# Refining a minibinder against a DUF4274 domain-containing protein

The target was a DUF4274 domain-containing protein from Bacteroidales, possibly a single domain of it.

Target sequence: MENYPTEIQEAVKIMYEMRGNSEGMMTWKNFPLAKQIITLLDSIPNRSEHHTPYDKIFILNFIIDNISSSDTPRFTIEIMEKELALLKEVLPADLEEYNDPLTAEDIEEELQMWRDYIDTEHFSNEEWCRKYSHYMKFDPIERSEIWEEKYYEIESKIDAELMKEDMPRGLGFCFAYWSSKHKVLAEMGIEWQSPQEMNPGVVFD

Starting 71-residue minibinder: MEDFEDLRKNYIDYLKRLILRRILSGYSGDLGFALRRLRKRAREFTIDIEDDEVRVRVEFDDDDRFTIRFR

The predicted pose of the binder on its target:
């Protein structure tokens, strides 16, 4: 058992909750939990007798893996900028068997992709998809600031709609999810096309 | 499992399951970051495109490999 700072121990507890939400296909619940983790990490130095910058880097990568980056790209950019700063502080002795092998160059490439994603003035959907080899078409409104601002509200309403119909999560769930999402967005005055509507030649399960 | 060390030791296996579950359930979110992390640890990582299908094959050793398909 490691003697990590209390703040890291609290973050780990939240990470286990986030893992459970992701496994239940309720990743949207992780957005506020991720913000709580960031507050905890920001409250302590990057290095002490009991932790290194790599401890924070692992947690940041965990967050990215357990949120929807395409629905929260500005938040993702903030996380990756924090990770780049941490990578400048790592020492060779900090590396352990379980540390993530990603380099600053790897993070910079991901960061550039999301910066282009939110730069709708200079990158159309087609241009962004081509540059980053993204083969699935998606509704351009998903890149907008308003989409990210309303993301948690939208998903909360979708979940409430799904609960009314007692829809089980599992194989084929995407169709029920997209149907409910279309209904919720329409009620909010947002016109949106699902992945199925945007990709009619693709088979979804 | 509230132990940070246990979470780290098991995280690659968790990533494999997370990616597979998202693909099997038709989840269309961004998988690129998770795939990059698996690529950095994989012994073999290939991407093939044929007949509008994208296949990503990942191998860690002879007994630990999987294939992801997108259409």
């Amino acid at each position: 058992m490691e003697n990590y700072p209390t703040e890291i121990q609290e973050a780990v507890k939240i990470m286990y909750e986030m893992r459970g939400n992701s496994e239940g296909m309720m990743t949207w619940k992780n957005f506020p939990l991720a913000k709580q983790i960031i507050t905890l990490l920001d409250s302590i130095p990057n290095r002490s007798e009991h932790h290194t910058p790599y401890d924070k880097i692992f947690i940041l990568n965990f967050i990215i893996d357990n949120i929807s980056s395409s629905d929260t790209p500005r938040f993702t950019i903030e996380i990756m900028e924090k990770e780049l700063a941490l990578l400048k502080e790592v020492l060779p002795a900090d590396l352990e068997e379980y540390n993530d092998p990603l380099t600053a160059e790897d993070i910079e490439e991901e960061l550039q992709m999301w910066r282009d994603y939110i730069d709708t003035e200079h990158f159309s959907n087609e241009e962004w998809c081509r540059k980053y080899s993204h083969y699935m078409k998606f509704d351009p409104i998903e890149r907008s600031e308003i989409w990210e601002e309303k993301y948690y509200e939208i998903e909360s309403k979708i979940d409430a709609e799904l609960m009314k119909e007692d829809m089980p999560r599992g194989l084929g769930f995407c169709f029920a999810y997209w149907s409910s999402k279309h209904k919720v967005l329409a009620e909010m005055g947002i016109e949106w096309q699902s992945p199925q509507e945007m990709n009619p030649g693709v088979v979804f399960d | 499992m509230e132990d940070f060390e246990d979470l780290r030791k098991n995280y690659i296996d968790y990533l494999k399951r997370l990616i597979l579950r998202r693909i099997l359930s038709g989840y269309s979110g961004d998988l690129g970051f998770a795939l990059r992390r698996l690529r950095k640890r994989a012994r073999e990582f290939t991407i093939d495109i044929e007949d509008d299908e994208v296949r990503v094959r990942v191998e860690f050793d002879d007994d630990d490999r999987f294939t992801i398909r997108f259409r």

The design met the target with two helices. On the first, binder Phe4 and Leu7 lay against a largely hydrophobic patch around target Phe58. On the second, binder Arg36, Arg37 and Lys40 paired with acidic target side chains.

All structures, and every gain, loss or tie in binding, were computed rather than measured. Each trial mutated the best binder so far, called the baseline.

## Trial 1: S25D

Binder Ser25, on the first helix, touched target Met25. Replacing it with aspartate was predicted to stabilize the complex, and S25D joined the baseline. Asp25 kept that contact, formed a salt bridge with target Arg169 and hydrogen-bonded to the backbone of target Gly170. A carboxylate probably suited this site because it could serve both partners.

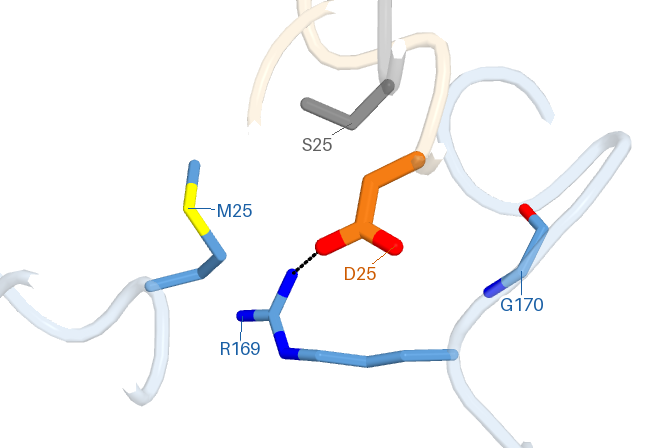
S25D beside target Met25, Arg169 and Gly170, with the old side chain gray, the new one orange and target residues blue. Only one of the repeated predictions is pictured each time, with dashes for its possible hydrogen bonds; the description keeps to bonds found in a majority of the models.

## Trial 2: R41K

On the second helix, binder Arg41 formed salt bridges with target Asp65 and Asp100 and rested against Pro101 and Leu102. The lysine variant was predicted to bind far worse, and no reliable binding arrangement emerged. Charge alone seemed insufficient: arginine's longer reach and broad guanidinium group may have been needed.

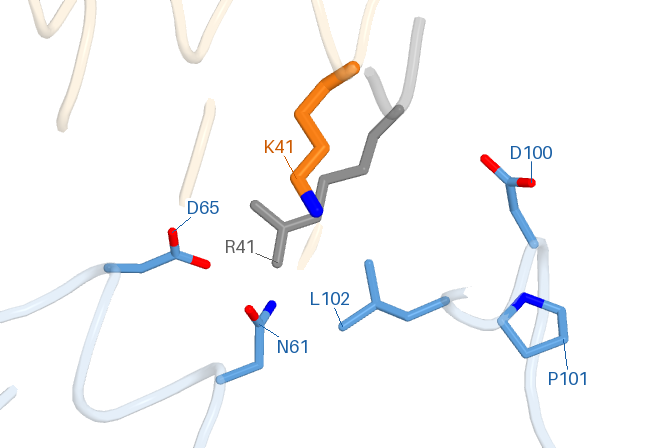
R41K near target Asp65, Asp100, Pro101 and Leu102.

## Trial 3: Y14D, R37K, R71N

Binder Tyr14 lay against target Arg19 and Glu23 and hydrogen-bonded to Asn66. Binder Arg37 bridged target Asp65 and Glu110, hydrogen-bonded to Asn61 and touched Ile64, while the binder's terminal Arg71 met target Val203.

Together, the mutations were predicted to destabilize the complex greatly. Asp14 paired with target Arg19, but Lys37 retained only the Asp65 bridge and Asn71 scarcely reached the target. The smaller side chains probably gave up more than they gained.

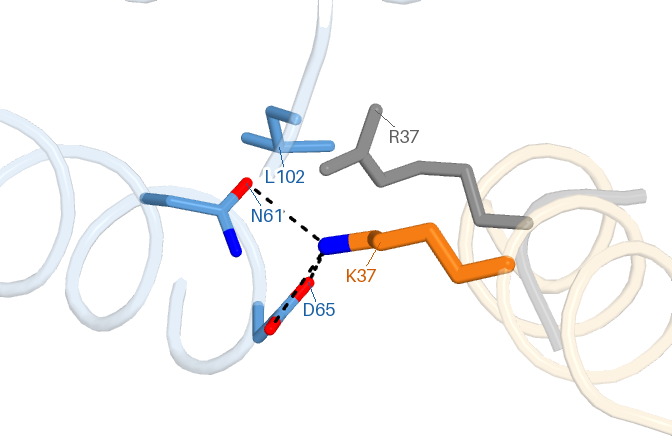
R37K near target Asn61, Asp65 and Leu102, with the old binder superimposed on the new pose.

## Trial 4: L15H, R22Q, R37I

Binder Leu15 and Arg22, on the first helix, touched target Asp65 and Met25 respectively, and binder Arg37 held its polar network. Much worse binding was predicted, and the variant could not be placed with confidence. Isoleucine cannot form salt bridges, a plausible cause, although the other mutations may have contributed.

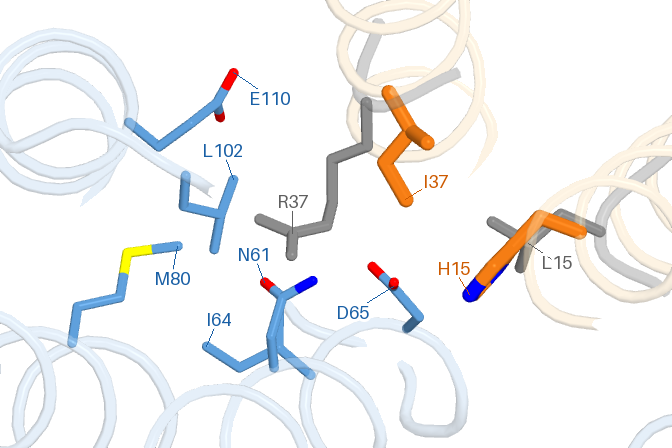
R37I and L15H around target Asn61, Asp65 and Glu110.

## Trial 5: D30S, F33Y, R41H

On the second helix, binder Asp30 hydrogen-bonded to target Ser68 and Ser70, Phe33 nestled against target Met113 and Trp114, and Arg41 paired with target aspartates. This combination was predicted to destabilize the complex severely, leaving no dependable pose. Losing Arg41 might have sufficed, as in trial 2, so the other mutations could not be judged.

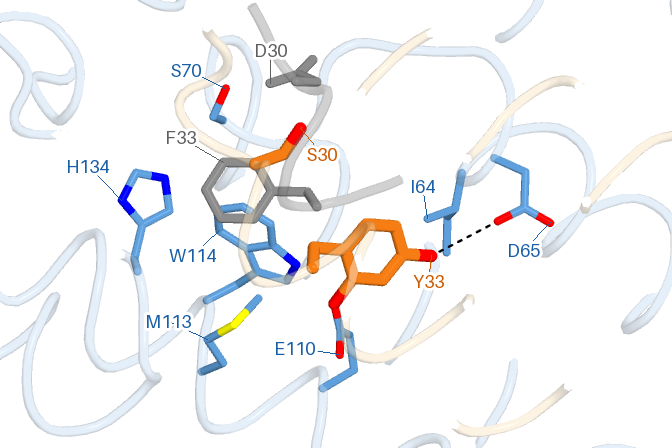
F33Y and D30S near target Ser70, Met113 and Trp114.

## Trial 6: R8L, Y11F, R37F

Binder Arg8 formed a salt bridge with target Asp55. Binder Tyr11 lay against target Phe58 and Phe62 and hydrogen-bonded to Asp65 and Asn66, while binder Arg37 also engaged Asp65. The variant was predicted to bind far worse and found no convincing placement. All three replacements stripped away polar groups, probably leaving target carboxylates without partners.

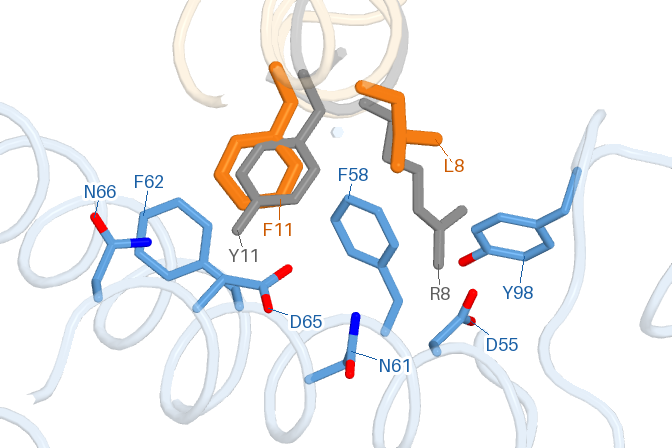
Y11F and R8L beside target Asp55, Phe58, Phe62 and Asp65.

## Trial 7: E2F, L24R, R37L

Binder Glu2 touched target Tyr16, binder Leu24 grazed target Gly170 and Leu171, and binder Arg37 linked target Asp65 and Glu110. The prediction was for worse binding. The binder shifted: Phe2 met target Lys13 and Tyr16, Arg24 found no lasting partner, and Leu37 only brushed target Asp65. The missing salt bridges were again a likely factor.

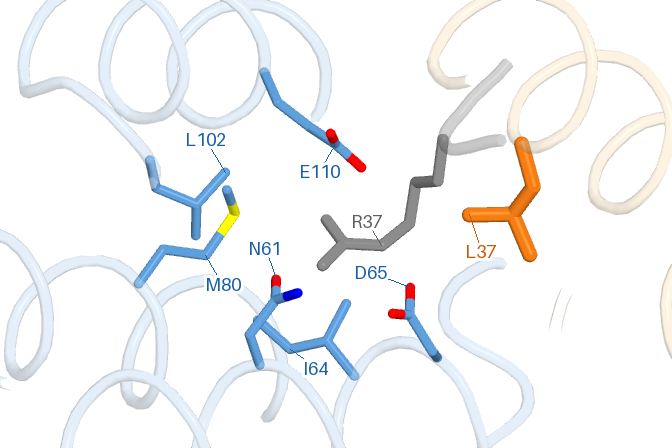
R37L among target Asn61, Ile64, Asp65 and Glu110.

## Trial 8: I19N, F45R, D52E

Binder Ile19 sat on the first helix, and Phe45 and Asp52 in loops. None had a lasting contact with the target. These mutations were predicted to stabilize the complex substantially, and all three entered the baseline.

The new residues made no lasting contacts either. Elsewhere, binder Arg22 and Asp30 gained hydrogen bonds to the target backbone at Asp65 and Ser70 respectively, and binder Phe33 traded neighbours. An effect on the binder's own fold was possible, but the contacts did not explain the gain or single out a mutation.

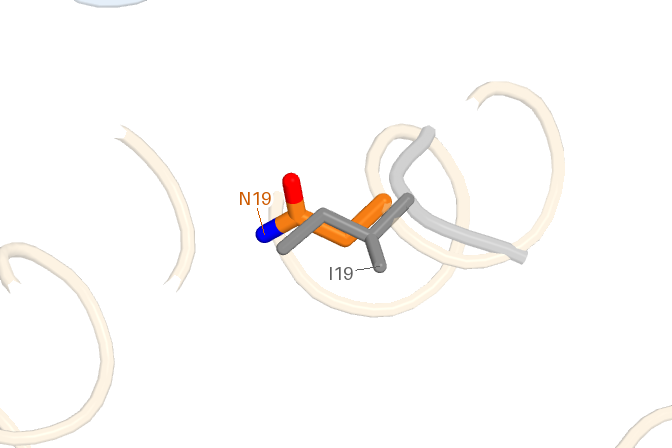
I19N, with no target residue near enough to draw.

## Trial 9: R37E

Binder Arg37 still bridged target Asp65 and Glu110. Reversing its charge was predicted to destabilize the complex greatly. The binder moved, and Glu37 held no steady contact, probably repelled by those carboxylates. This single mutation supported the suspicion that position 37 had contributed to earlier losses.

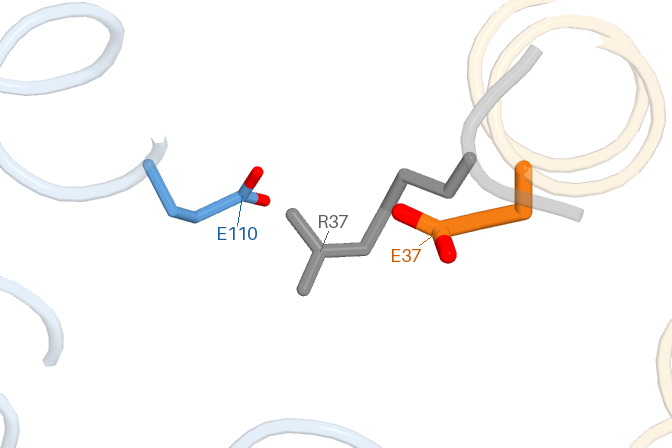
R37E near target Glu110, with the old binder superimposed on the new pose.

## Trial 10: Y27F

In the loop between the helices, binder Tyr27 rested on target Met136, Trp178 and Pro195. Removing its hydroxyl left predicted binding about the same, so the baseline stood. Phe27 settled against target Phe173, Cys174 and Tyr177 instead, apparently exchanging one hydrophobic surface for a comparable one.

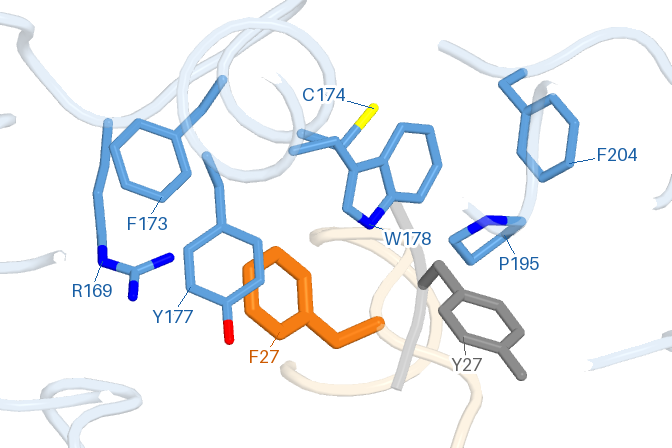
Y27F among target Phe173, Cys174, Tyr177, Trp178 and Pro195.

## Trial 11: Y11I

Binder Tyr11 contacted target Phe58 and Phe62 and hydrogen-bonded to Asp65. Isoleucine was predicted to bind about as well and was not adopted. It lost the hydrogen bond but kept both phenylalanine contacts and reached target Asp100, suggesting that packing mattered more than the hydroxyl.

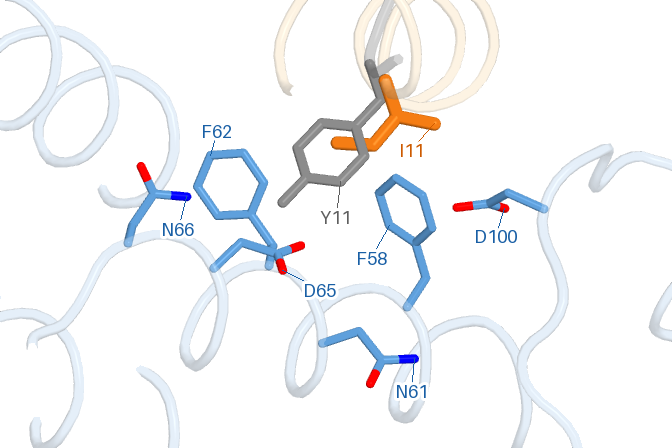
Y11I beside target Phe58, Phe62, Asp65 and Asp100.

## Trial 12: E2Q

Near the binder's N-terminus, Glu2 leaned on target Tyr16. Glutamine made no appreciable difference to predicted stability, and the baseline stayed. Gln2 preserved the contact, which apparently needed no charge.

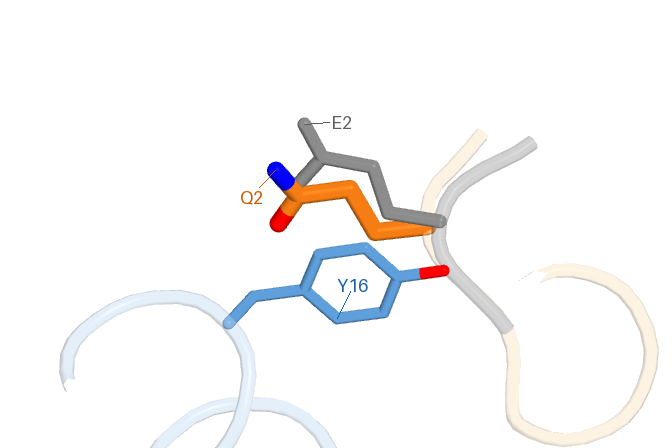
E2Q next to target Tyr16.

## Trial 13: E5R, L7V, L24I

Binder Glu5 sat near the like charges of target Glu2 and Glu97. Binder Leu7 touched target Met15, Tyr16, Phe58 and Phe62, and binder Leu24 skimmed target Gly170.

Predicted binding hardly changed, so none was kept. Arg5 paired with target Glu97, the smaller Val7 lost target Met15 and a backbone hydrogen bond to Tyr16, and Ile24 had no stable contact. Gains and losses may have cancelled.

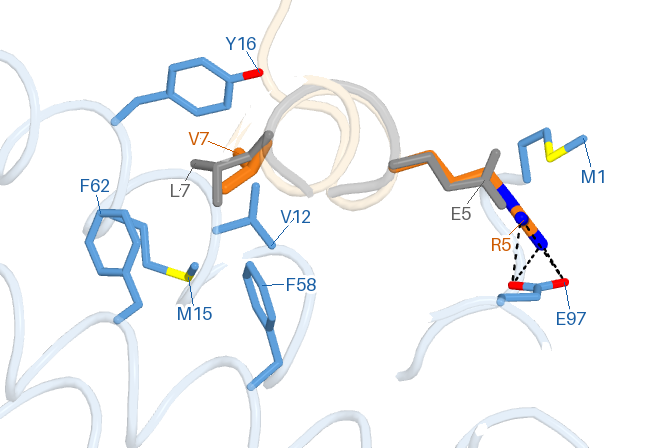
L7V and E5R near target Met15, Tyr16, Phe58 and Glu97.

## Trial 14: E2L, F4K, R37H

Binder Glu2 touched target Tyr16, binder Phe4 sat among target Tyr4, Ile8, Val12, Phe58 and Ile59, and binder Arg37 maintained its salt bridges. The variant was predicted to bind much worse.

In a shifted pose, Leu2 took over part of the hydrophobic patch, Lys4 merely grazed target Tyr16, and His37 kept just a hydrogen bond to target Asp65. Lysine probably suited that nonpolar site poorly, but its effect was inseparable from the loss of Arg37.

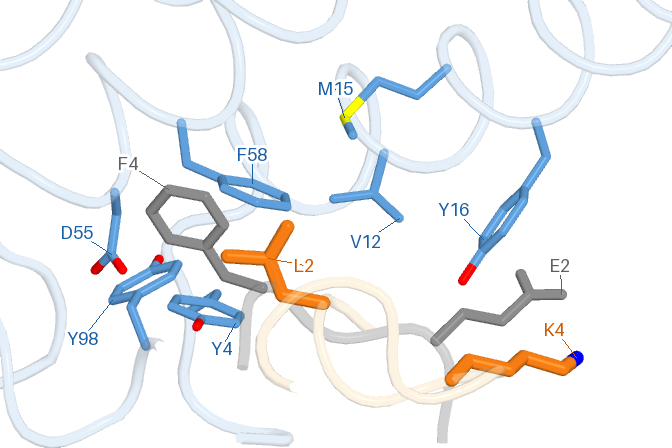
F4K and E2L near target Tyr4, Val12, Tyr16 and Phe58, with the old binder superimposed on the new pose.

## Trial 15: D6L, D30L, R37Y

Binder Asp6 brushed target Tyr16, binder Asp30 hydrogen-bonded along target Ser68 to Ser70, and binder Arg37 engaged target Asn61, Asp65 and Glu110. The set was predicted to destabilize the complex sharply.

Leu6 had no steady partner, and Leu30 exchanged hydrogen bonds for packing on target Ser70, Trp114 and Trp128. Tyr37 still hydrogen-bonded to target Asn61 but formed no salt bridges. The added packing seemingly could not replace the polar interactions.

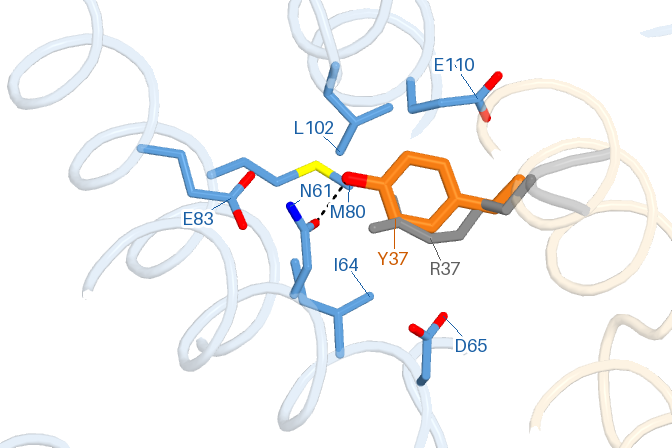
R37Y among target Asn61, Ile64, Asp65 and Glu110.

## Trial 16: R43H

Binder Arg43, in a loop after the second helix, paired with target Asp106. Histidine was predicted to bind similarly and was not retained. His43 only skimmed target Asp100, so the lost salt bridge, perhaps exposed to solvent, seemed to contribute little.

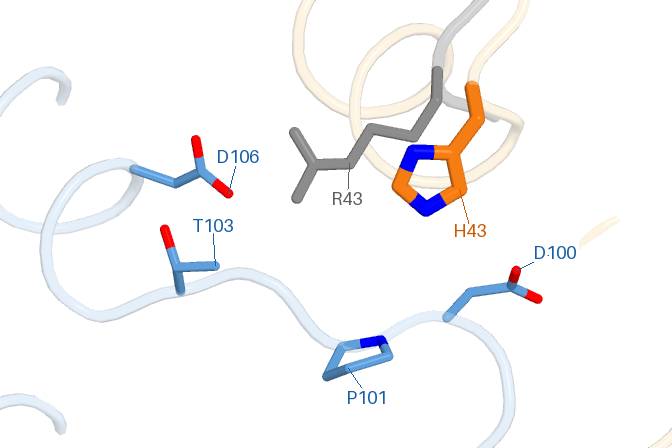
R43H near target Asp100 and Asp106.

## Trial 17: L7E, Y14S, L18I

Along the first helix, binder Leu7 occupied the patch around target Phe58, Tyr14 contacted target Arg19, Glu23 and Asn66, and Leu18 touched target Ser22. These mutations were predicted to destabilize the complex.

Glu7 paired with target Arg19 but lost Met15 and Tyr16. Ser14 barely reached target Arg19, while Ile18 kept its contact. Reduced packing probably outweighed the new salt bridge.

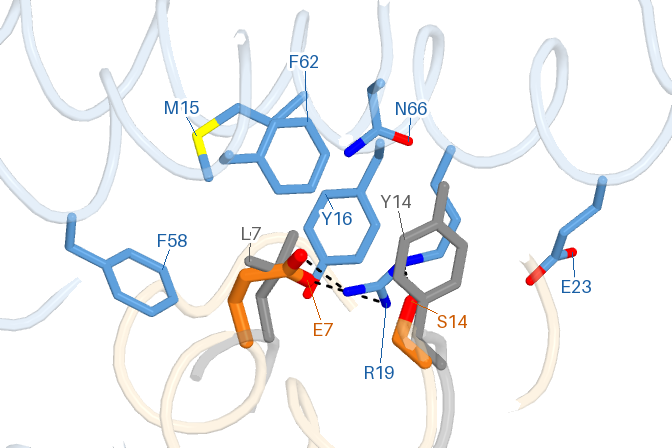
L7E and Y14S near target Met15, Tyr16, Arg19 and Asn66.

## What the predictions favor

The best design was the baseline from trial 8, carrying I19N, S25D, F45R and D52E. It was predicted to bind far better than the starting design, with a confidently modelled interface.

Final sequence: MEDFEDLRKNYIDYLKRLNLRRILDGYSGDLGFALRRLRKRARERTIDIEDEEVRVRVEFDDDDRFTIRFR

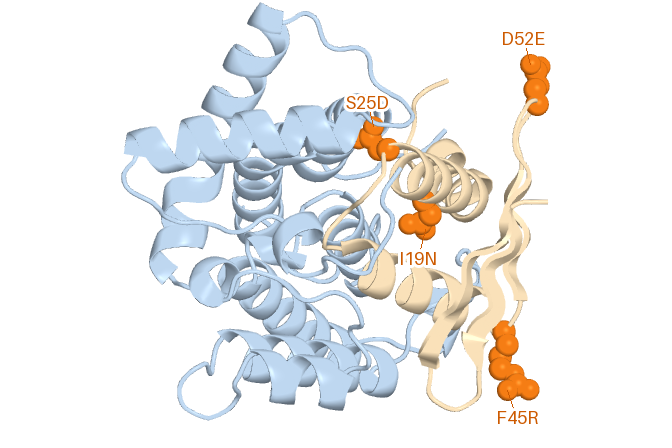
The final complex, with the target pale blue, the binder pale orange and the mutated side chains as orange spheres.

Against this target, the predictions favor arginine at binder positions 37 and 41, facing the acidic surface around target Asp65, and aspartate at 25, facing target Arg169. Lysine at 41 and glutamate at 37 were each very costly alone, and every combination that replaced Arg37 fared worse.

They also favor hydrophobic packing from binder Phe4, Leu7 and Phe33, with Arg8, Tyr14 and Asp30 supplying polar bonds, although these positions were changed only in combinations. Binder positions 11 and 27 tolerated other hydrophobic residues, and 2 and 43 accepted other polar ones. Asn19, Arg45 and Glu52 are best kept together, since their predicted benefit was never separated.

The main changes to avoid are replacing the two central arginines, putting charge into the hydrophobic patch around target Phe58, and giving up established packing for a new salt bridge.